# A nanobody interface on a bacterial DUF3301 domain-containing protein

The nanobody covers a set of β-strands and an adjoining loop on its target, a bacterial DUF3301 domain-containing protein. This surface combines positively charged arginines with aromatic, aliphatic and small polar side chains.

Target sequence: MSYSTLNLLLLLMLVAWFWRDSLKVREVAIRISRSSCQSHGVQFLDQTVALHRLGVRWLRSGPKLRRVYAFDYSLEGSGRRTGYLVMLGMHNVSLHMDIPQPPQPPAEPSEQQQD

Starting nanobody sequence: QVQLQESGGGLVQAGGSLRLSCAASGRTFSINSMGWYRQAPGKEREFVATINSGGRTDYADSVKGRFTISRDNAKNTVYLQMNSLKPEDTAVYYCAANNLPFKYSVPRDEEEYDYWGQGTQVTVSS

Here is the predicted structure of the unmutated complex.
């Protein structure tokens, strides 16, 4: 009998689950961030999506992982800005892009995603 | 880490006023939005009011026109002025804060808040 072996297997299974869940949630976060940037007319910098905060929330439906992702976007005249996206499990609770409203975007140079 | 301490709760007669304070300490430099939630006995915690670092506010419909949220950024303190109190306002009031640096958005969902206080009791007698 080896409690150390059992504990190690349980830990590895938790780590594997967390890794898989995190990859799925990040993929969703990227899609949501891209969609929001497109609808606001700003350039999404998709290589910048990163987990900013991780927590746990106890809901009536059980515990859920709370993940806050940071993503960068380019705003004409103001340069690079950071938006934040709050995920609770796979559900997007909120997305915040602090755009000072539409007075106006100067013509933003395409960065350039040349395809 | 941020710690939040509520104060100012107590007993007040219906129609009266009370001012709650919530002081933040610790790594407060990055706090952006602060807000108030309340939980009456046997009920779910509900949103009351929020204010972001730029001064934008939002209120629950049940308290609009009676409650005013304000903040003092130099002291990292948020205030809730509660006027025209009703017995249904009786609850434990919780302070909450997050550090997402927004000027134009205000968070309303409690899952958007990272830090919570211990709560202060407000009792409104008829």
């Amino acid at each position: 009998m080896s409690y150390s072996t059992l504990n190690l297997l349980l830990l590895l299974m938790l780590v594997a689950w967390f890794w898989r869940d995190s990859l799925k949630v990040r993929e969703v976060a990227i899609r949501i961030s891209r969609s929001s940037c497109q609808s606001h007319g700003v350039q999404f910098l998709d290589q910048t999506v990163a987990l900013h905060r991780l927590g746990v929330r106890w809901l009536r439906s059980g515990p859920k992982l709370r993940r806050v992702y940071a993503f960068d976007y380019s705003l004409e005249g103001s340069g690079r800005r950071t938006g934040y996206l709050v995920m609770l499990g796979m559900h997007n609770v909120s997305l915040h892009m602090d755009i000072p409203q539409p007075p106006q975007p100067p013509a933003e140079p395409s960065e350039q995603q040349q395809d | 880490q941020v710690q939040l301490q509520e104060s100012g709760g107590g007993l007040v007669q219906a129609g009266g006023s009370l001012r709650l304070s919530c002081a933040a300490s610790g790594r407060t430099f990055s706090i952006n939005s602060m807000g108030w939630y309340r939980q009456a006995p046997g009920k779910e915690r509900e949103f009351v009011a929020t204010i972001n670092s730029g001064g934008r506010t939002d209120y629950a419909d049940s308290v609009k026109g009676r409650f005013t949220i304000s903040r003092d950024n130099a002291k990292n303190t948020v205030y809730l002025q509660m006027n025209s109190l009703k017995p249904e306002d009786t609850a434990v009031y919780y302070c909450a804060a997050n550090n997402l640096p927004f000027k134009y958005s205000v968070p309303r969902d409690e899952e958007e808040y990272d830090y919570w206080g211990q709560g202060t009791q407000v009792t409104v007698s008829s």

All structures and effects on binding described here are computed, not measured. Residues are numbered sequentially along each chain, not by an antibody scheme.

The starting design meets the target mainly through its third complementarity-determining region (CDR3), where all the substitutions lie. Early in this loop, binder L100, P101 and F102 rest on target Y84, while binder K103 and Y104 run alongside the target loop at D98. Further on, binder D109, E111 and E112 cover the target strand from V93 to H96, and binder D114 pairs with target R53 and R66.

## Binder residues facing target Y84, H96 and D98

In trial 1, according to the structural model, S105G decreases binding to the target. Binder S105 only grazes target H96, M97 and D98, and the glycine variant cannot be placed reliably, so its contacts are unknown. Such light contact does little to explain the result, although glycine may loosen a loop that needs to hold its shape.

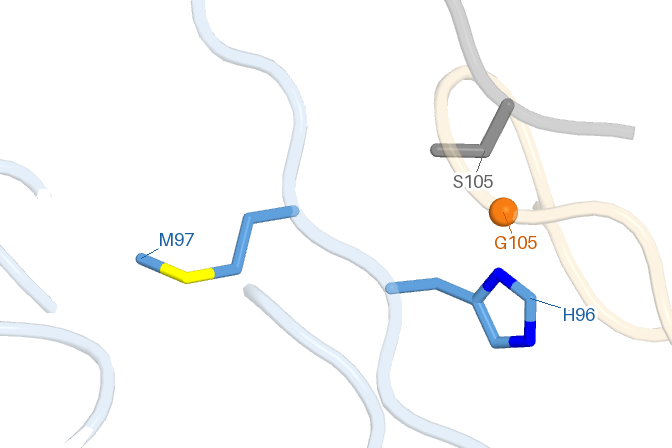
Binder substitution S105G is shown near target H96 and M97, with the old side chain in gray, the new one in orange and target residues in blue. Only one of the repeated predictions is pictured each time, with dashes for its possible hydrogen bonds; the discussion ignores those that don't recur across predictions.

In trial 2, F102H is predicted to weaken binding. Binder F102 lies against the rings of target Y84 and H96, whereas the histidine variant has no dependable modelled position. Histidine keeps a flat ring but is smaller and more polar, which suggests that this site prefers a nonpolar side chain.

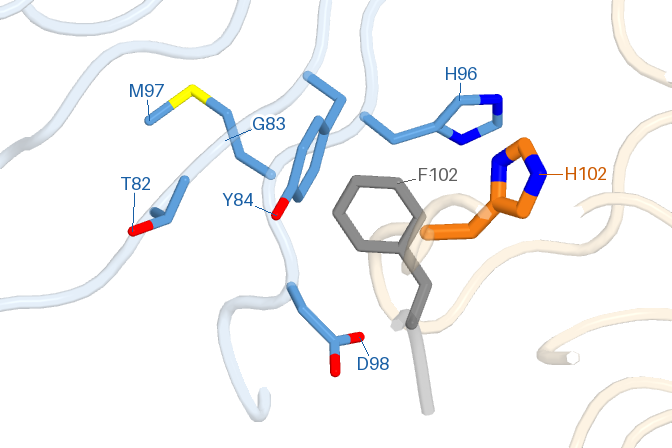
F102H is overlaid on the earlier design's pose, with target Y84, H96 and D98 among the residues drawn.

From what the model says, K103E in trial 3 likely diminishes binding. Binder K103 forms a backbone hydrogen bond with target D98, and the variant's placement is uncertain. A backbone bond does not require lysine, so a plausible cause is the charge reversal, which brings a carboxylate near the acidic D98.

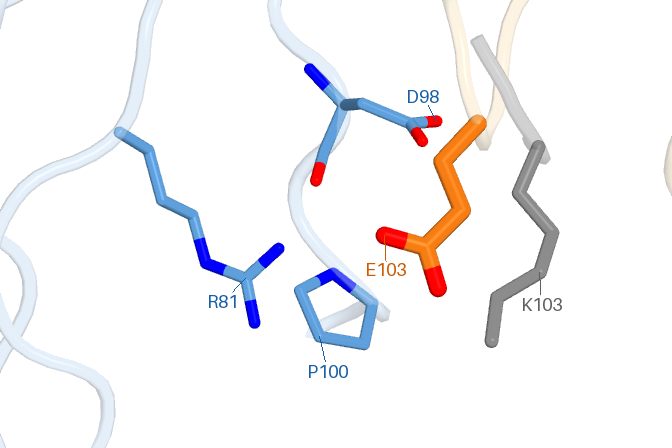
K103E is laid onto the earlier design's pose beside target R81, D98 and P100.

Against the target, the F102I/Y104F variant of trial 4 is predicted to perform on par with the best design so far, and it is not carried forward. Binder I102 keeps the contact with target H96 but gives up Y84. Binder F104 still touches target D98 and P100, but lacks the tyrosine's contact with I99 and its backbone hydrogen bond to D98. The salt bridge from binder D114 to target R53 also disappears. These losses do not explain the level outcome, which suggests some tolerance for this pair of nonpolar replacements.

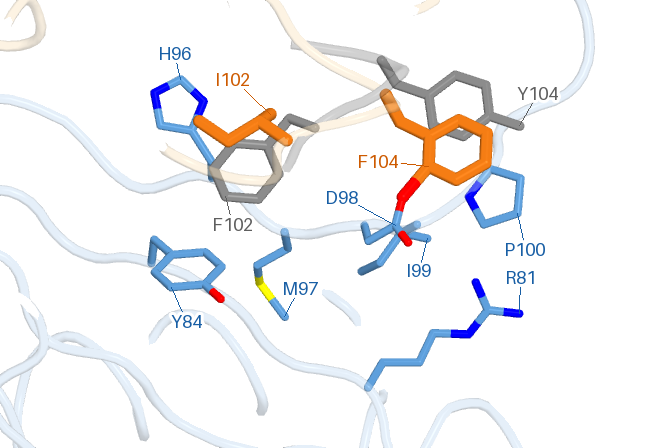
F102I/Y104F is shown with target residues including Y84, H96, D98 and P100.

## Both ends of CDR3 and the target arginines

According to the structural model, P101A/E111L in trial 5 reduces binding. Binder P101 rests on target Y84, while binder E111 lies against target R57, L88 and V93 and makes a backbone hydrogen bond with R66. No reliable arrangement emerges for the variant. Losing the rigidity of proline or the negative charge beside the arginines could each be responsible.

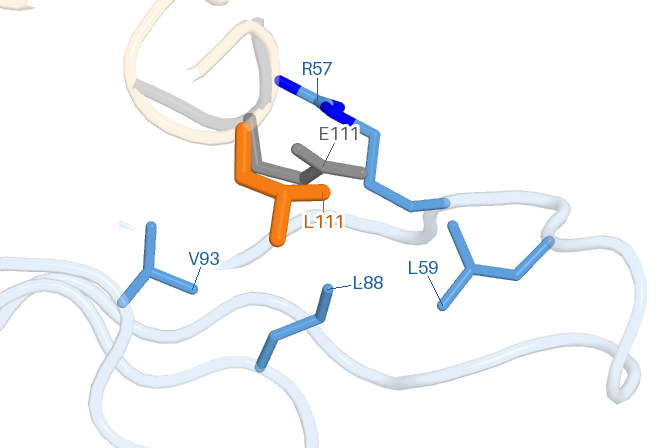
E111L is superimposed on the earlier design's pose among target R57, L59, L88 and V93.

In trial 6, E111D/Y113D is expected to weaken binding. Aspartate keeps the charge of binder E111 but shortens the side chain that lies along target R57, L88 and V93. Binder Y113 only brushes target R66, though its ring might support the loop itself. The variant's contacts are unresolved, and neither substitution can be singled out.

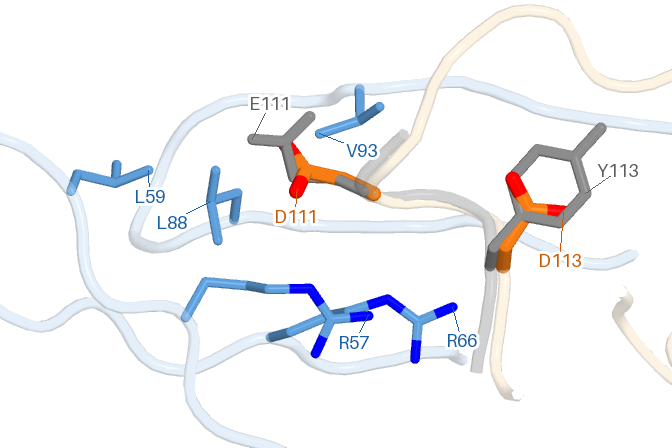
E111D/Y113D is shown with target R57, L59, R66, L88 and V93.

## The target strand and loop from V93 to P100

The model indicates that Y104R, in trial 7, likely diminishes binding. Binder Y104 lies across target D98, I99 and P100 and forms a backbone hydrogen bond with D98. Arginine could in principle pair with that aspartate, yet the model finds no convincing fit. One possible reason is repulsion from nearby target R81.

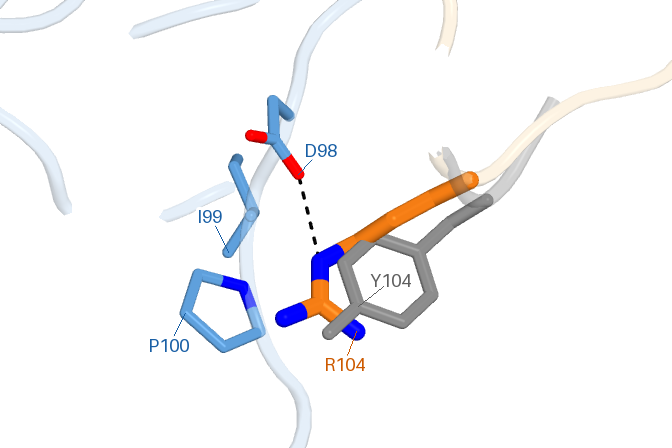
Y104R is shown beside target D98, I99 and P100.

Against the target, the E112N variant of trial 8 is predicted to perform worse than the best design so far. Binder E112 both touches and hydrogen-bonds to target S94 and H96, while the variant's position is uncertain. Asparagine can also form hydrogen bonds, but it is shorter and may not reach as far across the strand.

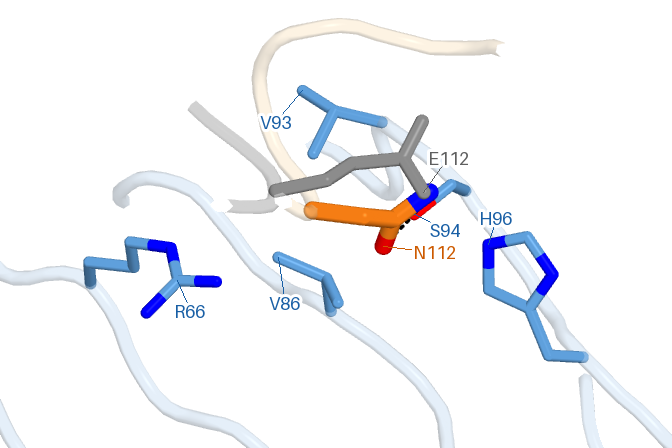
E112N is shown with target R66, V86, V93, S94 and H96.

According to the structural model, F102P/E112A in trial 9 decreases binding. The substitutions remove the binder ring that covers target Y84 and H96, along with the carboxylate that reaches S94 and H96. No trustworthy complex results. Stripping side chains from around H96 is a plausible cause, and proline may also distort the binder backbone.

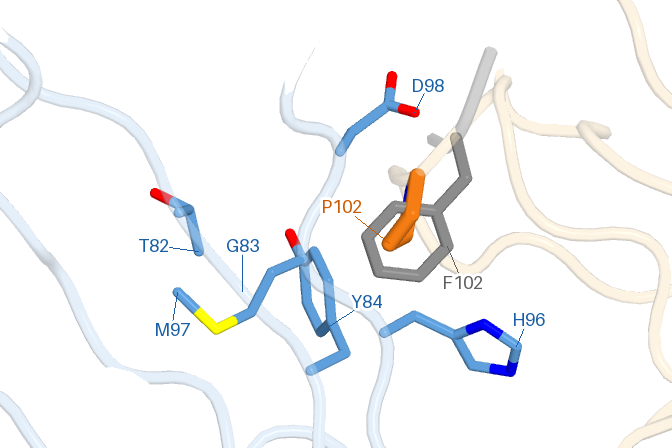
F102P is overlaid on the earlier design's pose near target Y84, H96 and D98.

## The arginine patch and the neighbouring strands

In trial 10, Y113W/D114F is predicted to weaken binding. Tryptophan enlarges a binder residue that has only marginal contact with target R66, and phenylalanine removes the charge with which binder D114 pairs with target R53 and R66. The variant cannot be positioned with confidence. Loss of the salt bridges is the more obvious explanation, but the trial does not isolate it.

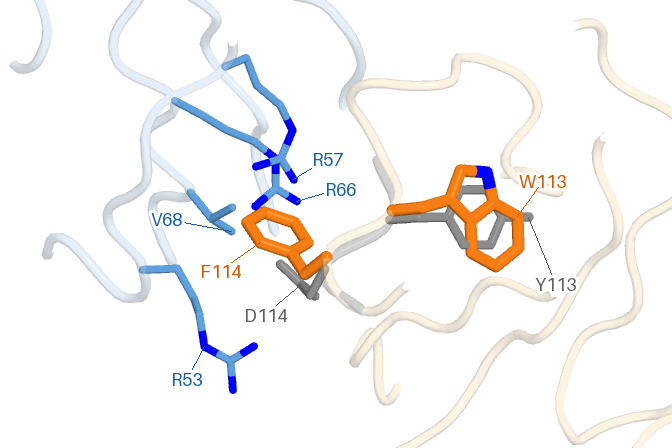
Y113W/D114F is laid onto the earlier design's pose with target R53, R57, R66 and V68.

From what the model says, P101T/E112D in trial 11 likely diminishes binding. Threonine replaces the binder proline on target Y84, and aspartate shortens the side chain that reaches target S94 and H96. The new contacts are undetermined. Together with E112N, the result suggests that length matters at binder position 112, although P101T may also contribute.

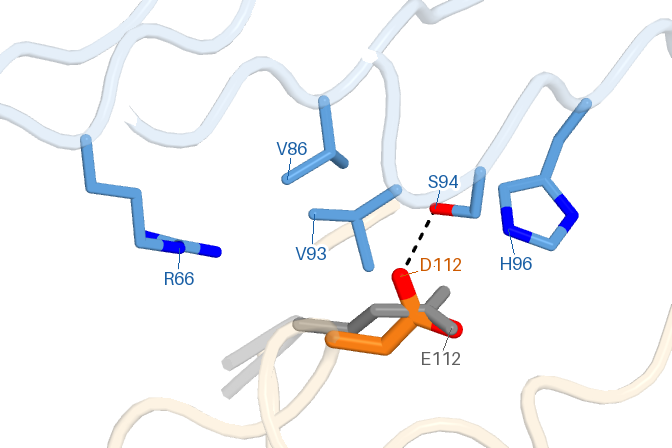
E112D is shown with target R66, V86, V93, S94 and H96.

Against the target, the D109I variant of trial 12 is computed to perform about as well as the best design so far, and it is not kept. Binder D109 rests on target V93, whereas isoleucine only skims V93 and S94. The hydrogen bond from binder N99 to target R53 is also lost. Position 109 appears not to need its charge, nor to gain from this hydrophobic replacement.

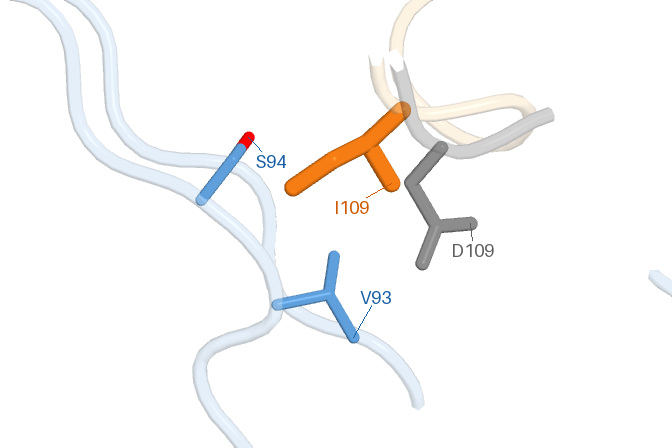
D109I is shown next to target V93 and S94.

## Around target H96 and the flanking charged residues

According to the structural model, F102K/Y115E in trial 13 lowers binding. Lysine puts a charge where binder F102 covers target Y84 and H96, while binder Y115 has no consistent target contact to lose. The model does not settle on a placement for the variant. The outcome fits a nonpolar preference at position 102, but an indirect effect of Y115E remains possible.

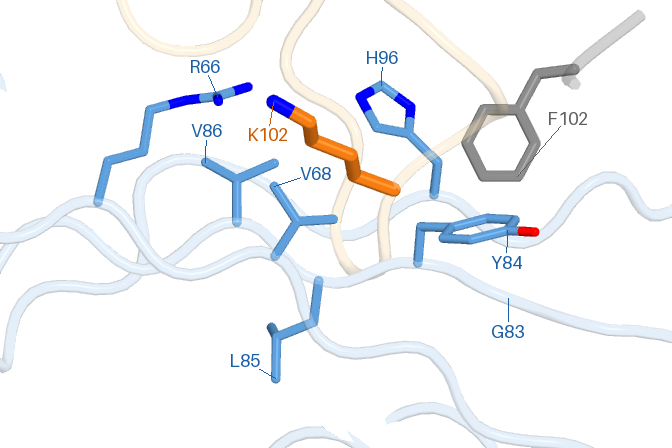
F102K is superimposed on the earlier design's pose, with target residues including R66, Y84, V86 and H96.

In trial 14, Y104N/S105T is predicted to strengthen binding, and the variant replaces the starting sequence as the best design so far. Binder N104 exchanges the tyrosine's broad contact with the target loop, and its backbone bond, for a side-chain hydrogen bond to D98. Binder T105 sits against target H96 and hydrogen-bonds to it, where serine makes only slight contact. Binder K103 loses its backbone bond to target D98. The branched threonine may steady the loop and fill space beside H96, but the gain belongs to the pair.

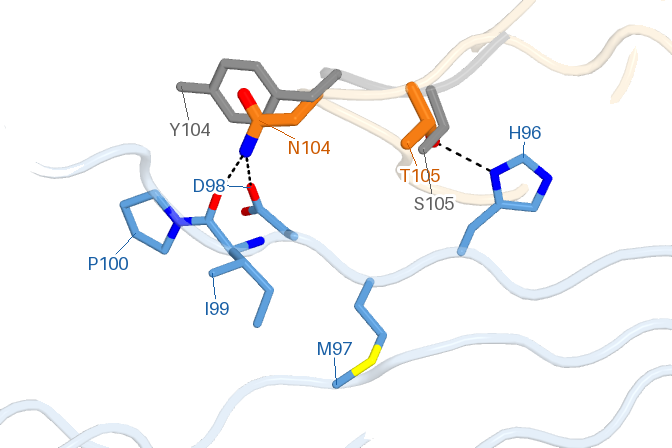
Y104N/S105T is shown along target H96, M97, D98, I99 and P100.

From what the model says, adding E112M in trial 15 likely enhances binding, and it is carried forward. Binder M112 gives up the glutamate's hydrogen bonds but stays against target S94 and H96, and extends its contact to Y84 and L95. Methionine is long, flexible and nonpolar. Since every variant with a shorter residue here fares worse, reach and packing seem to matter more than charge.

The rest of the interface adjusts as well. Binder F102 gains contact with target D98, and binder K103 and N104 form backbone hydrogen bonds to it. Packing is lost between binder L100 and target V68, binder T105 and target H96, and binder D109 and target V93.

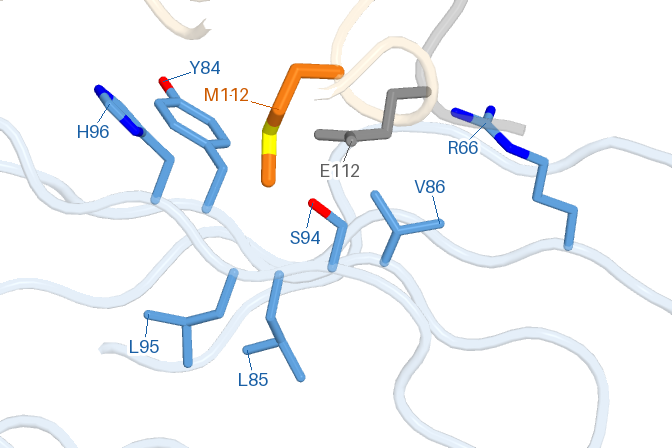
E112M is shown with target residues including Y84, S94, L95 and H96.

Against the target, the N99D/N104D variant of trial 16 is predicted to perform better than the best design so far, and both substitutions are kept. At binder position 99, a hydrogen bond to target R53 becomes a salt bridge. Binder D104 forms a salt bridge with target R81 and retains the backbone bond to D98 and the contact with P100. However, it loses the asparagine's side-chain hydrogen bond and packing with D98, and now places a like charge close to that residue. Binder T105 also loses contact with target P100. Pairing with the arginines appears to outweigh these costs, though the share of each substitution is unknown.

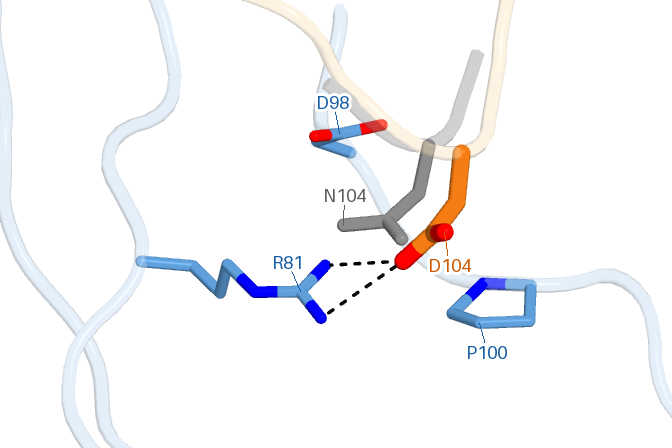
N104D is shown with target R81, D98 and P100.

## The interface as a whole

The best design overall carries N99D/Y104D/S105T/E112M. Its predicted binding is far better than that of the starting design, and the model is moderately confident in its interface.

Final nanobody sequence: QVQLQESGGGLVQAGGSLRLSCAASGRTFSINSMGWYRQAPGKEREFVATINSGGRTDYADSVKGRFTISRDNAKNTVYLQMNSLKPEDTAVYYCAANDLPFKDTVPRDEEMYDYWGQGTQVTVSS

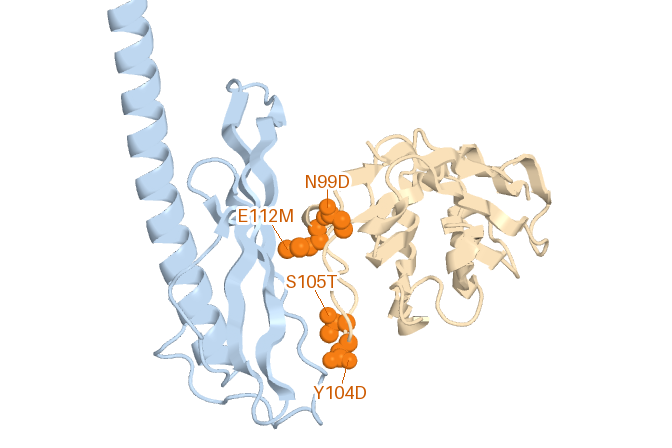
The whole final complex is shown with the target in pale blue, the binder in pale orange and the side chains that differ from the start as orange spheres.

The predictions favor a binder that covers target Y84 and H96 with nonpolar side chains and meets the surrounding arginines with acidic ones. At the centre, binder L100, P101 and F102 rest on Y84, and a long side chain at position 112, preferably methionine, spans Y84 and the S94 to H96 strand. Backbone hydrogen bonds from binder positions 103 to 105 hold target D98, and threonine at 105 also hydrogen-bonds to H96. Around this centre, binder D99 pairs with target R53, D104 with target R81, E111 with target R57 and R66, and D114 with target R53 and R66. Support for these acidic residues and for T105 comes from modelled contacts and paired substitutions, so their individual contributions are less certain.

The predictions disfavor polar or charged residues at binder position 102, glutamate at 103, arginine at 104, glycine at 105 and shorter side chains at 112. Paired substitutions that replace P101, E111 or D114 also fare poorly. Negative charge appears useful where it can meet a target arginine, and hydrophobic bulk where it can lie against Y84 and H96.